Client: What surface does this antibody Fv cover on its target, 4-hydroxybenzoyl-CoA thioesterase?

The target sequence: MTKTFTLKRQVEFNHCDMAGIVFYPRYFEMISSSIERFFADAMEFSWGEMRQTDGGMGTPMGSIDVRFRAPSRLGEWLEFTVFIKRLGTSSATFDLACASNDETRFTGSATVVYANTSTGKSAPWPNSLRSKMSTYLMSPTP

The starting heavy and light chains: VH: QVQLQESGAEVMKPGASVKISCKATGYTFALYAMEWMKQRPGGGLEYIGEIDLRNGLTYYNEKFKGKATFTADTSSNTAYMQLSSLTSEDSAVYYCARVAKAGFYWGQGTTLTVSS VL: DIELTQSPATLSVTPGDSVSLSCRASQSLGRFLHWYQQKSHEPPRLLIKYASTLVSGIPSRFSGSGSGTDFTLSINSVETEDFGMYFCGQIHIGLPTFGGGTKLEIK

Modelled complex:
């Protein structure tokens, strides 16, 4: 059975424009935070720990695509759901969903690469990390 | 109450173009995306794409690139879909839609018949 | 794109029968699958959200089950008002996609 990573986040004043509505740069910050929490909490291998690995590893973003469907307003609770759509040797593509009270606010996808951030060279996911990531991979349940 | 009122049924000849309208009431039009769907008789729904009414940006399913074009007039709360170079494969019911809880608010549908 | 395959295409029953409709996804959806009813010349109506949660105002004879790739809509004791088309759909992962439908018709 595929595991699901979900987190909740409240819309605060600093997320909003003057009309009290979340504007797009703040969503990208929330997406980045959601991926960060996935590695820290679900994988137990944070970006901080990656930086201390093999001369400074990280997960730079290769691409991101987002489709906004409805506004989010100050004070609302947003539920972010993260799936792994695809898991490669040195990359992963996440599917991202954001909703509030079951109303979709956006859907999207993001691809990250496991890489040395000083050299820019990619590397295979560590075996233990890849094993944990595979439990979140969107695949048929056995 | 969210309402989406589409334009009436159309009968068109192959090679023509048609523009379907969707007038929105009961919510702030400019804050939501408008979605468009196609349904052939007896078949399932196909997602055509969307227009984000906050900024006018469009997204099209690859199947419909070059076929469908979305526009909108925020002063009249009306979204439009133009279908070009019509063929019999374009005969279907077309819906405009807005996200709702776990689903959509739907227009009543616009039946397009393309016949020679 | 996530492909949803429904079976059977047509289900002929007598009022009072109990039925099950199947939906299979090409990739795991978790519980992110919804069921819709569509009457002739009407837009779809949401019945079941998130695989198993009955929408307010929908009769309790409708139920949903499954997760991952295999989902089932069940109707216990079909009533005459239940005849029509039934679709599964997902709107959360990539672009929205829908199954081809199951027609529930009177025998």
């Amino acid at each position: 059975m595929t595991k699901t990573f979900t987190l909740k986040r409240q819309v605060e004043f600093n997320h909003c424009d003057m009309a009290g509505i979340v504007f797009y740069p703040r969503y990208f910050e929330m997406i980045s935070s959601s991926i960060e929490r996935f590695f820290a909490d679900a994988m137990e291998f944070s970006w901080g720990e990656m930086r201390q690995t093999d001369g400074g590893m990280g997960t730079p973003m290769g691409s991101i695509d987002v489709r906004f469907r409805a506004p989010s307003r100050l004070g609302e609770w947003l539920e972010f759901t993260v799936f792994i759509k695809r898991l490669g040797t040195s990359s992963a593509t996440f599917d991202l969903a954001c909703a509030s009270n079951d109303e979709t606010r956006f859907t999207g996808s993001a691809t990250v690469v496991y890489a040395n951030t000083s050299t820019g060279k990619s590397a295979p996911w560590p075996n233990s990390l890849r094993s944990k990531m595979s439990t979140y991979l969107m695949s048929p349940t056995p | 109450q969210v309402q989406l009122q589409e334009s009436g049924a159309e009968v068109m000849k192959p090679g023509a173009s048609v523009k379907i309208s969707c007038k929105a009431t009961g919510y702030t039009f400019a804050l939501y995306a408008m979605e468009w769907m196609k349904q052939r008789p007896g078949g399932g729904l196909e997602y055509i794409g969307e227009i984000d009414l906050r900024n006018g940006l469009t997204y099209y399913n690859e199947k419909f690139k070059g076929k469908a074009t979305f526009t909108a007039d925020t002063s009249s709360n009306t979204a439009y879909m133009q279908l070009s170079s019509l063929t019999s494969e374009d005969s279907a019911v077309y819906y405009c839609a807005r996200v709702a809880k776990a689903g959509f608010y739907w227009g009543q549908g616009t039946t397009l018949t393309v016949s020679s | 794109d996530i492909e949803l395959t429904q079976s059977p295409a047509t289900l002929s029953v007598t009022p009072g029968d109990s039925v099950s409709l199947s939906c299979r996804a090409s990739q795991s959806l978790g519980r992110f699958l919804h069921w819709y009813q569509q009457k002739s010349h009407e837009p779809p109506r949401l019945l079941i959200k998130y695989a198993s949660t009955l929408v307010s105002g929908i009769p309790s004879r409708f139920s949903g089950s499954g997760s991952g790739t295999d989902f089932t809509l069940s109707i216990n004791s079909v009533e005459t008002e239940d005849f029509g088309m039934y679709f599964c759909g997902q709107i959360h992962i990539g672009l929205p996609t829908f199954g081809g439908g199951t027609k529930l018709e009177i025998k």

Consultant: It covers a stretch of strands and the neighboring loops. Heavy-chain E35 and E50 form salt bridges with target R69, heavy-chain R98 with target E103, and light-chain K49 with target D102. Heavy-chain L31 and Y32 lie against target P71, and light-chain F32 against target T81 and F83. Numbering runs sequentially along each chain. The structures and binding verdicts here are all computed, not measured.

Client: What's the binding outcome of heavy-chain L31→Y?

Consultant: A predicted reduction. In CDR-H1, leucine rests against target I21 and P71, whereas the mutant has no reliable placement. That nonpolar patch may suit leucine better than a larger, polar-tipped ring.

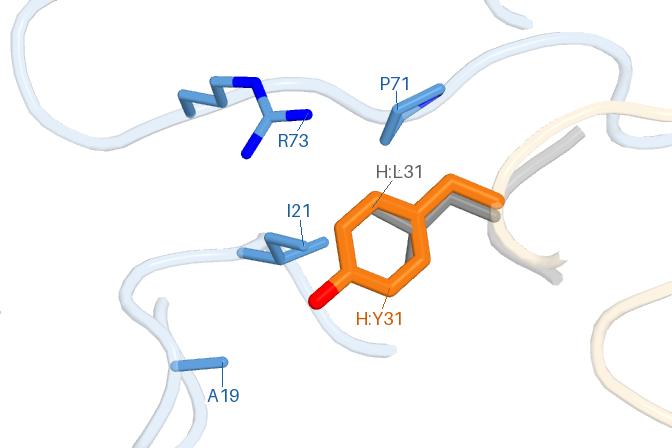
Heavy-chain L31→Y near target I21 and P71, with the old side chain gray, the new one orange and target residues blue. The close-ups each come from a single predicted structure, whose polar contacts are dashed; the text goes by what most predictions agree on, which may be fewer bonds.

Client: Does light-chain G30→V improve binding to the target?

Consultant: Yes, it is predicted to. This CDR-L1 glycine makes no consistent contact, while valine reaches target T4, probably adding a little nonpolar contact with the threonine. The mutant becomes the parent sequence, the best so far and the basis for comparison.

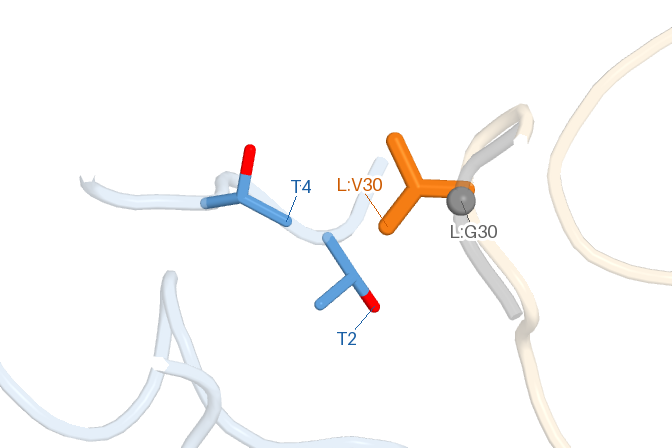
Light-chain G30→V beside target T2 and T4.

Client: I'm thinking about heavy-chain K101→Y. Worth it?

Consultant: Probably not; binding is predicted to fall sharply. The CDR-H3 lysine only grazes target N101, D102 and E103, and with tyrosine the docking becomes uncertain. Such light contact explains little, though a positive charge may matter beside that acidic loop.

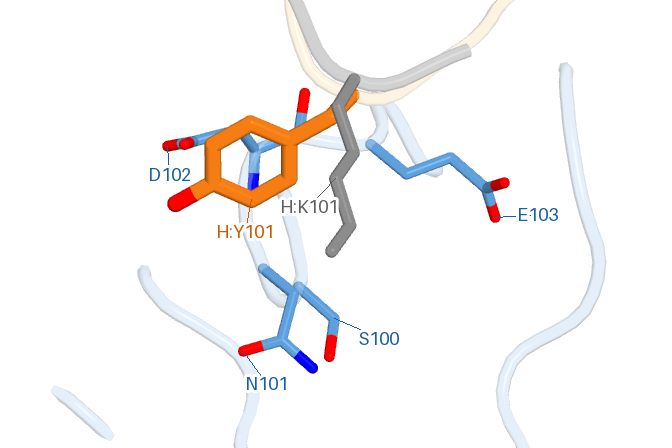
Heavy-chain K101→Y overlaid on the parent pose, near target N101, D102 and E103.

Client: What happens to binding with heavy-chain Y32→N?

Consultant: A large predicted reduction. The CDR-H1 tyrosine lies against target A70 and P71, and the mutant finds no dependable pose. Aromatic rings stack well on proline, and a small polar amide probably cannot replace that surface.

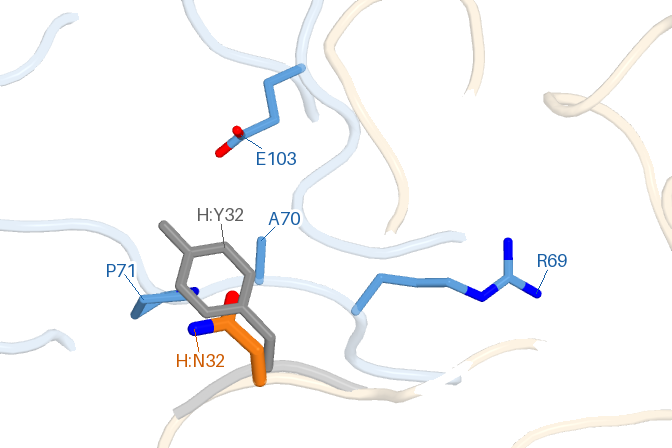
Heavy-chain Y32→N overlaid on the parent pose, near target A70 and P71.

Client: Do light-chain F32→Y and H92→E together improve binding?

Consultant: Yes, according to the prediction, and they join the parent sequence. Either ring at CDR-L1 position 32 rests on target T81 and F83. In CDR-L3, glutamate brushes target A97, T104 and T107 as histidine does, plus L96. Light-chain P96 gains packing against target R69, while heavy-chain E50 loses it. These small shifts don't explain the gain, and neither mutation can take sole credit.

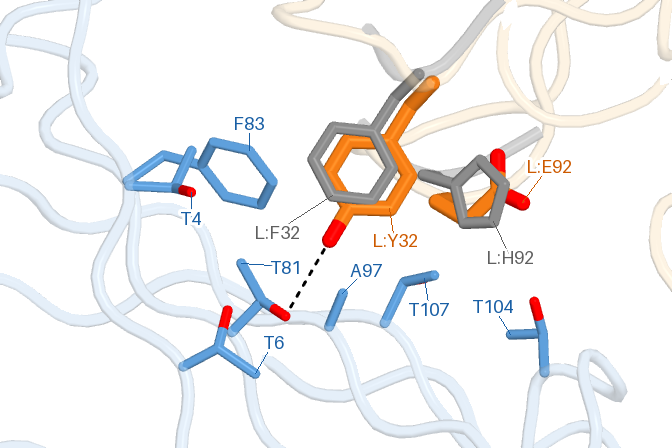
Light-chain F32→Y and H92→E with target T81, F83, A97, T104 and T107.

Client: Is heavy-chain Y32→H with Y59→W worth trying?

Consultant: Probably not; a steep fall in binding is predicted. In the parent sequence, Y32 covers target A70 and P71, and Y59 in CDR-H2 lies along target R67. The mutant cannot be placed with confidence. Histidine may be too small and polar, or tryptophan too bulky, but their effects are inseparable here.

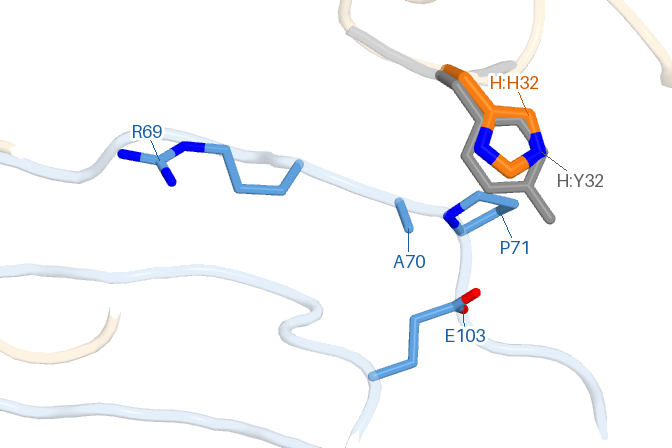
Heavy-chain Y32→H beside target R69, A70 and P71.

Client: What's the binding outcome of light-chain P96→L?

Consultant: A predicted drop. The CDR-L3 proline sits against target R69, which leucine hardly reaches, and heavy-chain K101 loses its packing with target D102. Proline's rigidity may help hold the loop in shape.

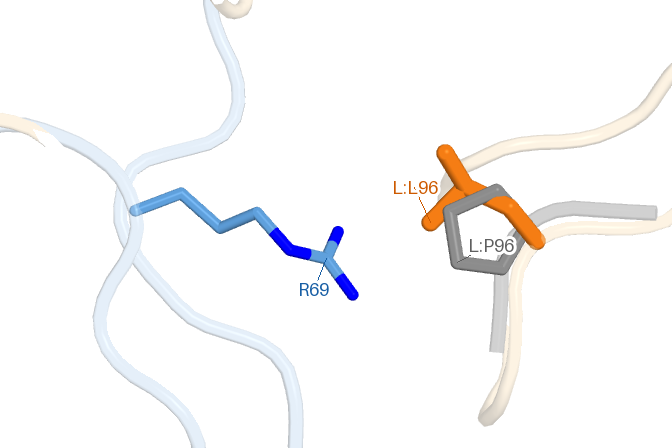
Light-chain P96→L next to target R69.

Client: Does heavy-chain A33→Y with light-chain Q27→L help?

Consultant: No, predicted binding is much worse. In CDR-H1, A33 nestles against target R69 and hydrogen-bonds to it backbone to backbone; in CDR-L1, Q27 touches target M138. The mutant has no trustworthy pose. A tyrosine could crowd that close backbone pairing, although the leucine may also contribute.

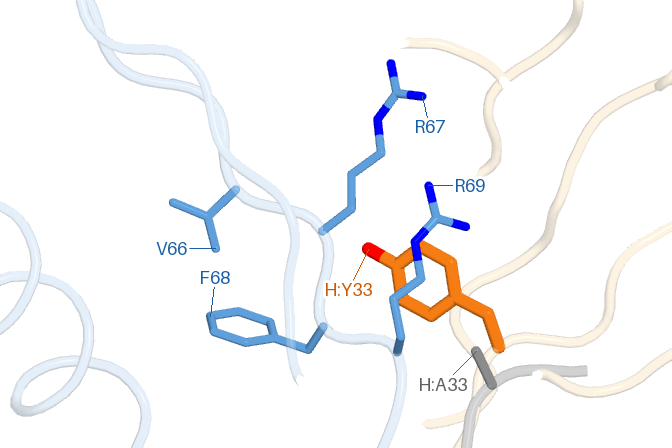
Heavy-chain A33→Y near target R67, F68 and R69.

Client: I'm considering heavy-chain Y59→I. Worth it?

Consultant: Probably not; binding is expected to weaken. Both residues touch target R67, so the contact survives. A flat aromatic face probably suits arginine's charged end better than a branched aliphatic group does.

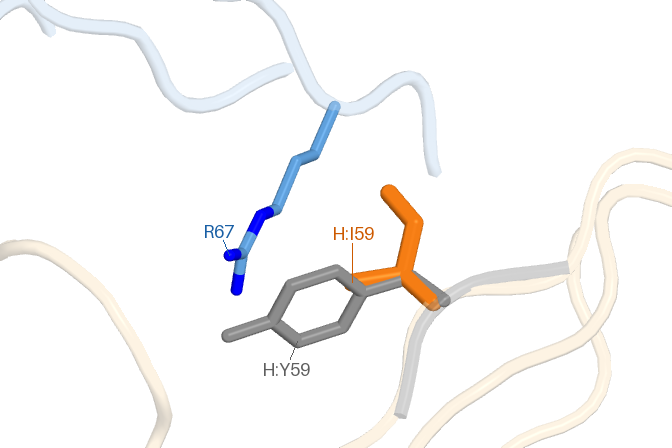
Heavy-chain Y59→I beside target R67.

Client: What comes of heavy-chain Y32→Q with light-chain I91→S?

Consultant: A large reduction in predicted binding. The mutant gives up the ring on target A70 and P71, along with a CDR-L3 isoleucine that skims target T104 and T107, and its placement is unreliable. That resembles the asparagine result at heavy-chain 32, though serine's share is unknown.

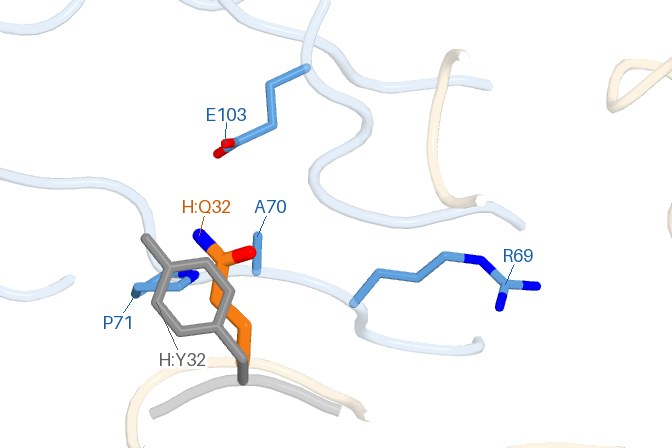
Heavy-chain Y32→Q overlaid on the parent pose, near target A70 and P71.

Client: Does heavy-chain Y32→L with light-chain I91→V improve binding?

Consultant: No, it is predicted to make binding far worse. Both positions stay nonpolar, yet no convincing pose emerges. Since light-chain I91 only skims target T104 and T107, the missing ring on target A70 and P71 is the likelier cause. Hydrophobicity alone may not suffice there.

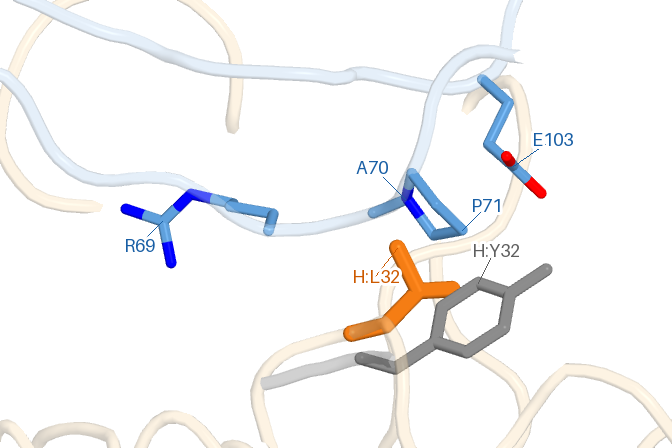
Heavy-chain Y32→L overlaid on the parent pose, near target A70 and P71.

Client: Would heavy-chain A102→N be worthwhile?

Consultant: Not for binding; no real change is expected. This CDR-H3 position keeps its backbone hydrogen bond to the backbone of target D102, which needs no particular side chain. Asparagine adds some packing there without apparent benefit, so the parent sequence keeps alanine.

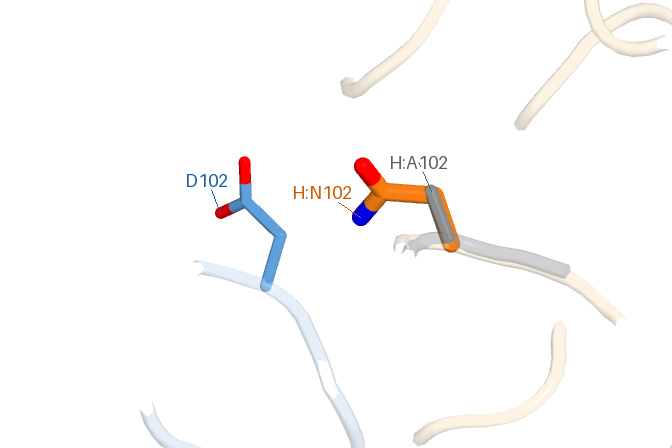
Heavy-chain A102→N next to target D102.

Client: What's the outcome of heavy-chain F104→Y with light-chain Y32→F?

Consultant: A predicted improvement, making this the parent sequence. In CDR-H3, phenylalanine has no steady target contact, but tyrosine hydrogen-bonds to target R69, plausibly through its hydroxyl. The restored light-chain F32 still rests on target T81 and F83.

The surroundings rearrange too. Heavy-chain E50 moves its salt bridge from target R69 to R67, heavy-chain Y47 hydrogen-bonds to R67, and the light-chain I91 backbone bonds to R69. Heavy-chain V99 loses its packing on target E103 and T104. Better partners for the arginines may explain the gain, but neither mutation is tested alone.

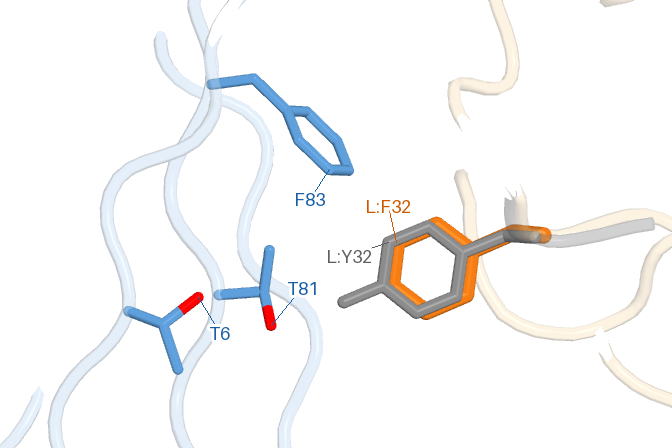
Light-chain Y32→F beside target T81 and F83.

Client: Does heavy-chain Y32→N with V99→I improve binding?

Consultant: No, the prediction is far worse, and the antibody shifts position. Asparagine makes no steady contact where tyrosine covers target A70 and P71. CDR-H3 position 99 leaves target R69 for S128. Heavy-chain L31 loses target I21, while heavy-chain K101 and light-chain Y50 lose their packing and hydrogen bond, respectively, with target D102. Y32→N is already very damaging alone in the models, so isoleucine's effect is unclear.

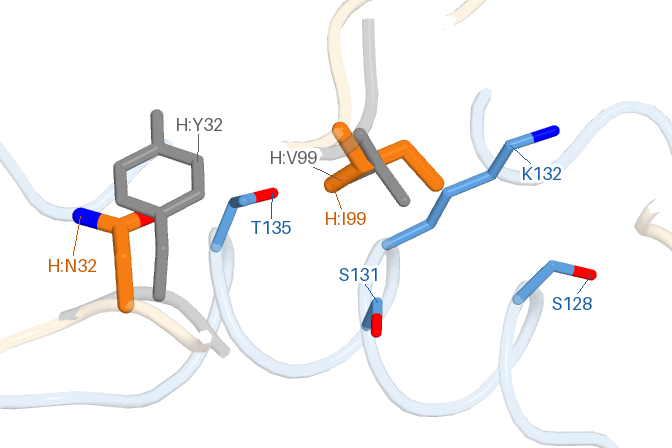
Heavy-chain V99→I and Y32→N, with the parent overlaid on the mutant's pose, near target S128, S131, K132 and T135.

Client: I'm thinking about heavy-chain Y32→T with R98→D. Worth it?

Consultant: Probably not; predicted binding falls heavily, with no dependable pose. Threonine removes the ring from target A70 and P71. Aspartate replaces the CDR-H3 arginine that forms a salt bridge with target E103, potentially turning attraction into repulsion. Either could be responsible.

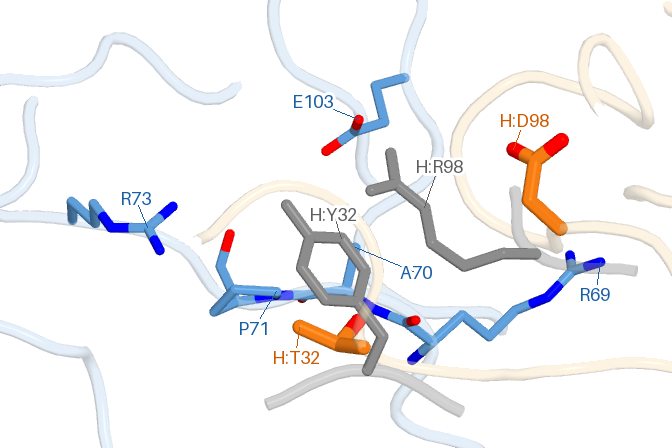
Heavy-chain Y32→T and R98→D overlaid on the parent pose, near target A70, P71 and E103.

Client: What's the binding outcome of light-chain G94→Q?

Consultant: A predicted improvement, which the parent sequence takes on. Glutamine keeps this CDR-L3 position's backbone hydrogen bond to target R67, and also packs against target K85 and hydrogen-bonds to D95. A long, neutral polar side chain seems well suited to those mixed charges. Light-chain S28 also gains packing and a hydrogen bond with target T2.

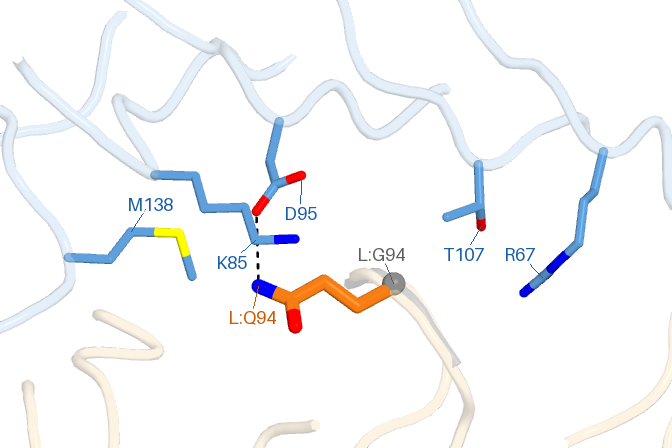
Light-chain G94→Q among target R67, K85 and D95.

Client: Does heavy-chain V99→E with K101→N help binding?

Consultant: No, it is predicted to be much worse. In the parent sequence, valine lies against target R69 and lysine against target D102; the mutant has no reliable placement. Together the mutations make CDR-H3 more negative beside target D102 and E103, which may outweigh any attraction to R69.

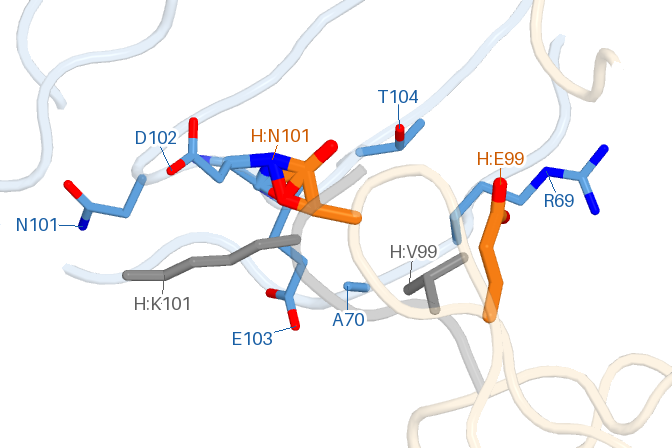
Heavy-chain V99→E and K101→N near target R69, D102 and E103.

Client: Which design comes out best overall?

Consultant: The one carrying heavy-chain F104→Y and light-chain G30→V, H92→E and G94→Q, with light-chain 32 back at phenylalanine. Its modelled interface is confident, and it is predicted to bind far better than the starting design.

Its sequence: VH: QVQLQESGAEVMKPGASVKISCKATGYTFALYAMEWMKQRPGGGLEYIGEIDLRNGLTYYNEKFKGKATFTADTSSNTAYMQLSSLTSEDSAVYYCARVAKAGYYWGQGTTLTVSS VL: DIELTQSPATLSVTPGDSVSLSCRASQSLVRFLHWYQQKSHEPPRLLIKYASTLVSGIPSRFSGSGSGTDFTLSINSVETEDFGMYFCGQIEIQLPTFGGGTKLEIK

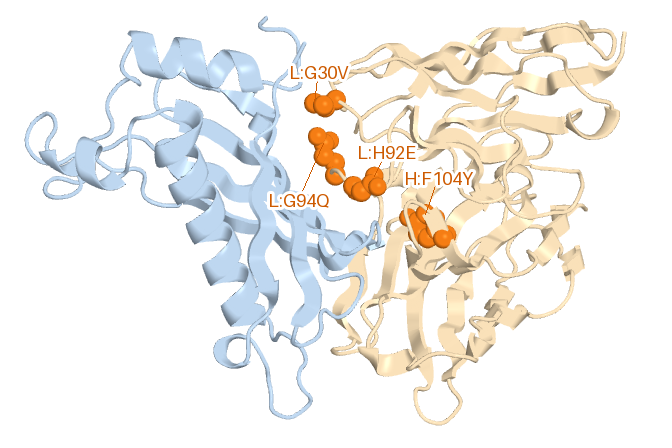
The final complex, with the target pale blue, the binder pale orange and side chains that differ from the start as orange spheres.

Client: So what does this target want from a binder?

Consultant: The predictions favor tyrosine at heavy-chain 32 over target A70 and P71, with leucine beside it at 31. Target R69 is held by heavy-chain E35, the Y104 hydrogen bond and the backbone of a small A33, with heavy-chain V99 nearby. Target R67 suits an acid at heavy-chain 50 and tyrosine at 59. The acidic target D102 and E103 favor positive neighbors: heavy-chain R98 and K101, and light-chain K49.

On the light chain, the models favor valine at 30 against target T4, an aromatic ring at 32 over target T81 and F83, glutamine at 94 reaching target K85 and D95, and proline at 96. They argue against replacing heavy-chain Y32, putting tyrosine at heavy-chain 31 or 101 and, less certainly because those mutations come in pairs, enlarging heavy-chain A33 or making CDR-H3 more acidic.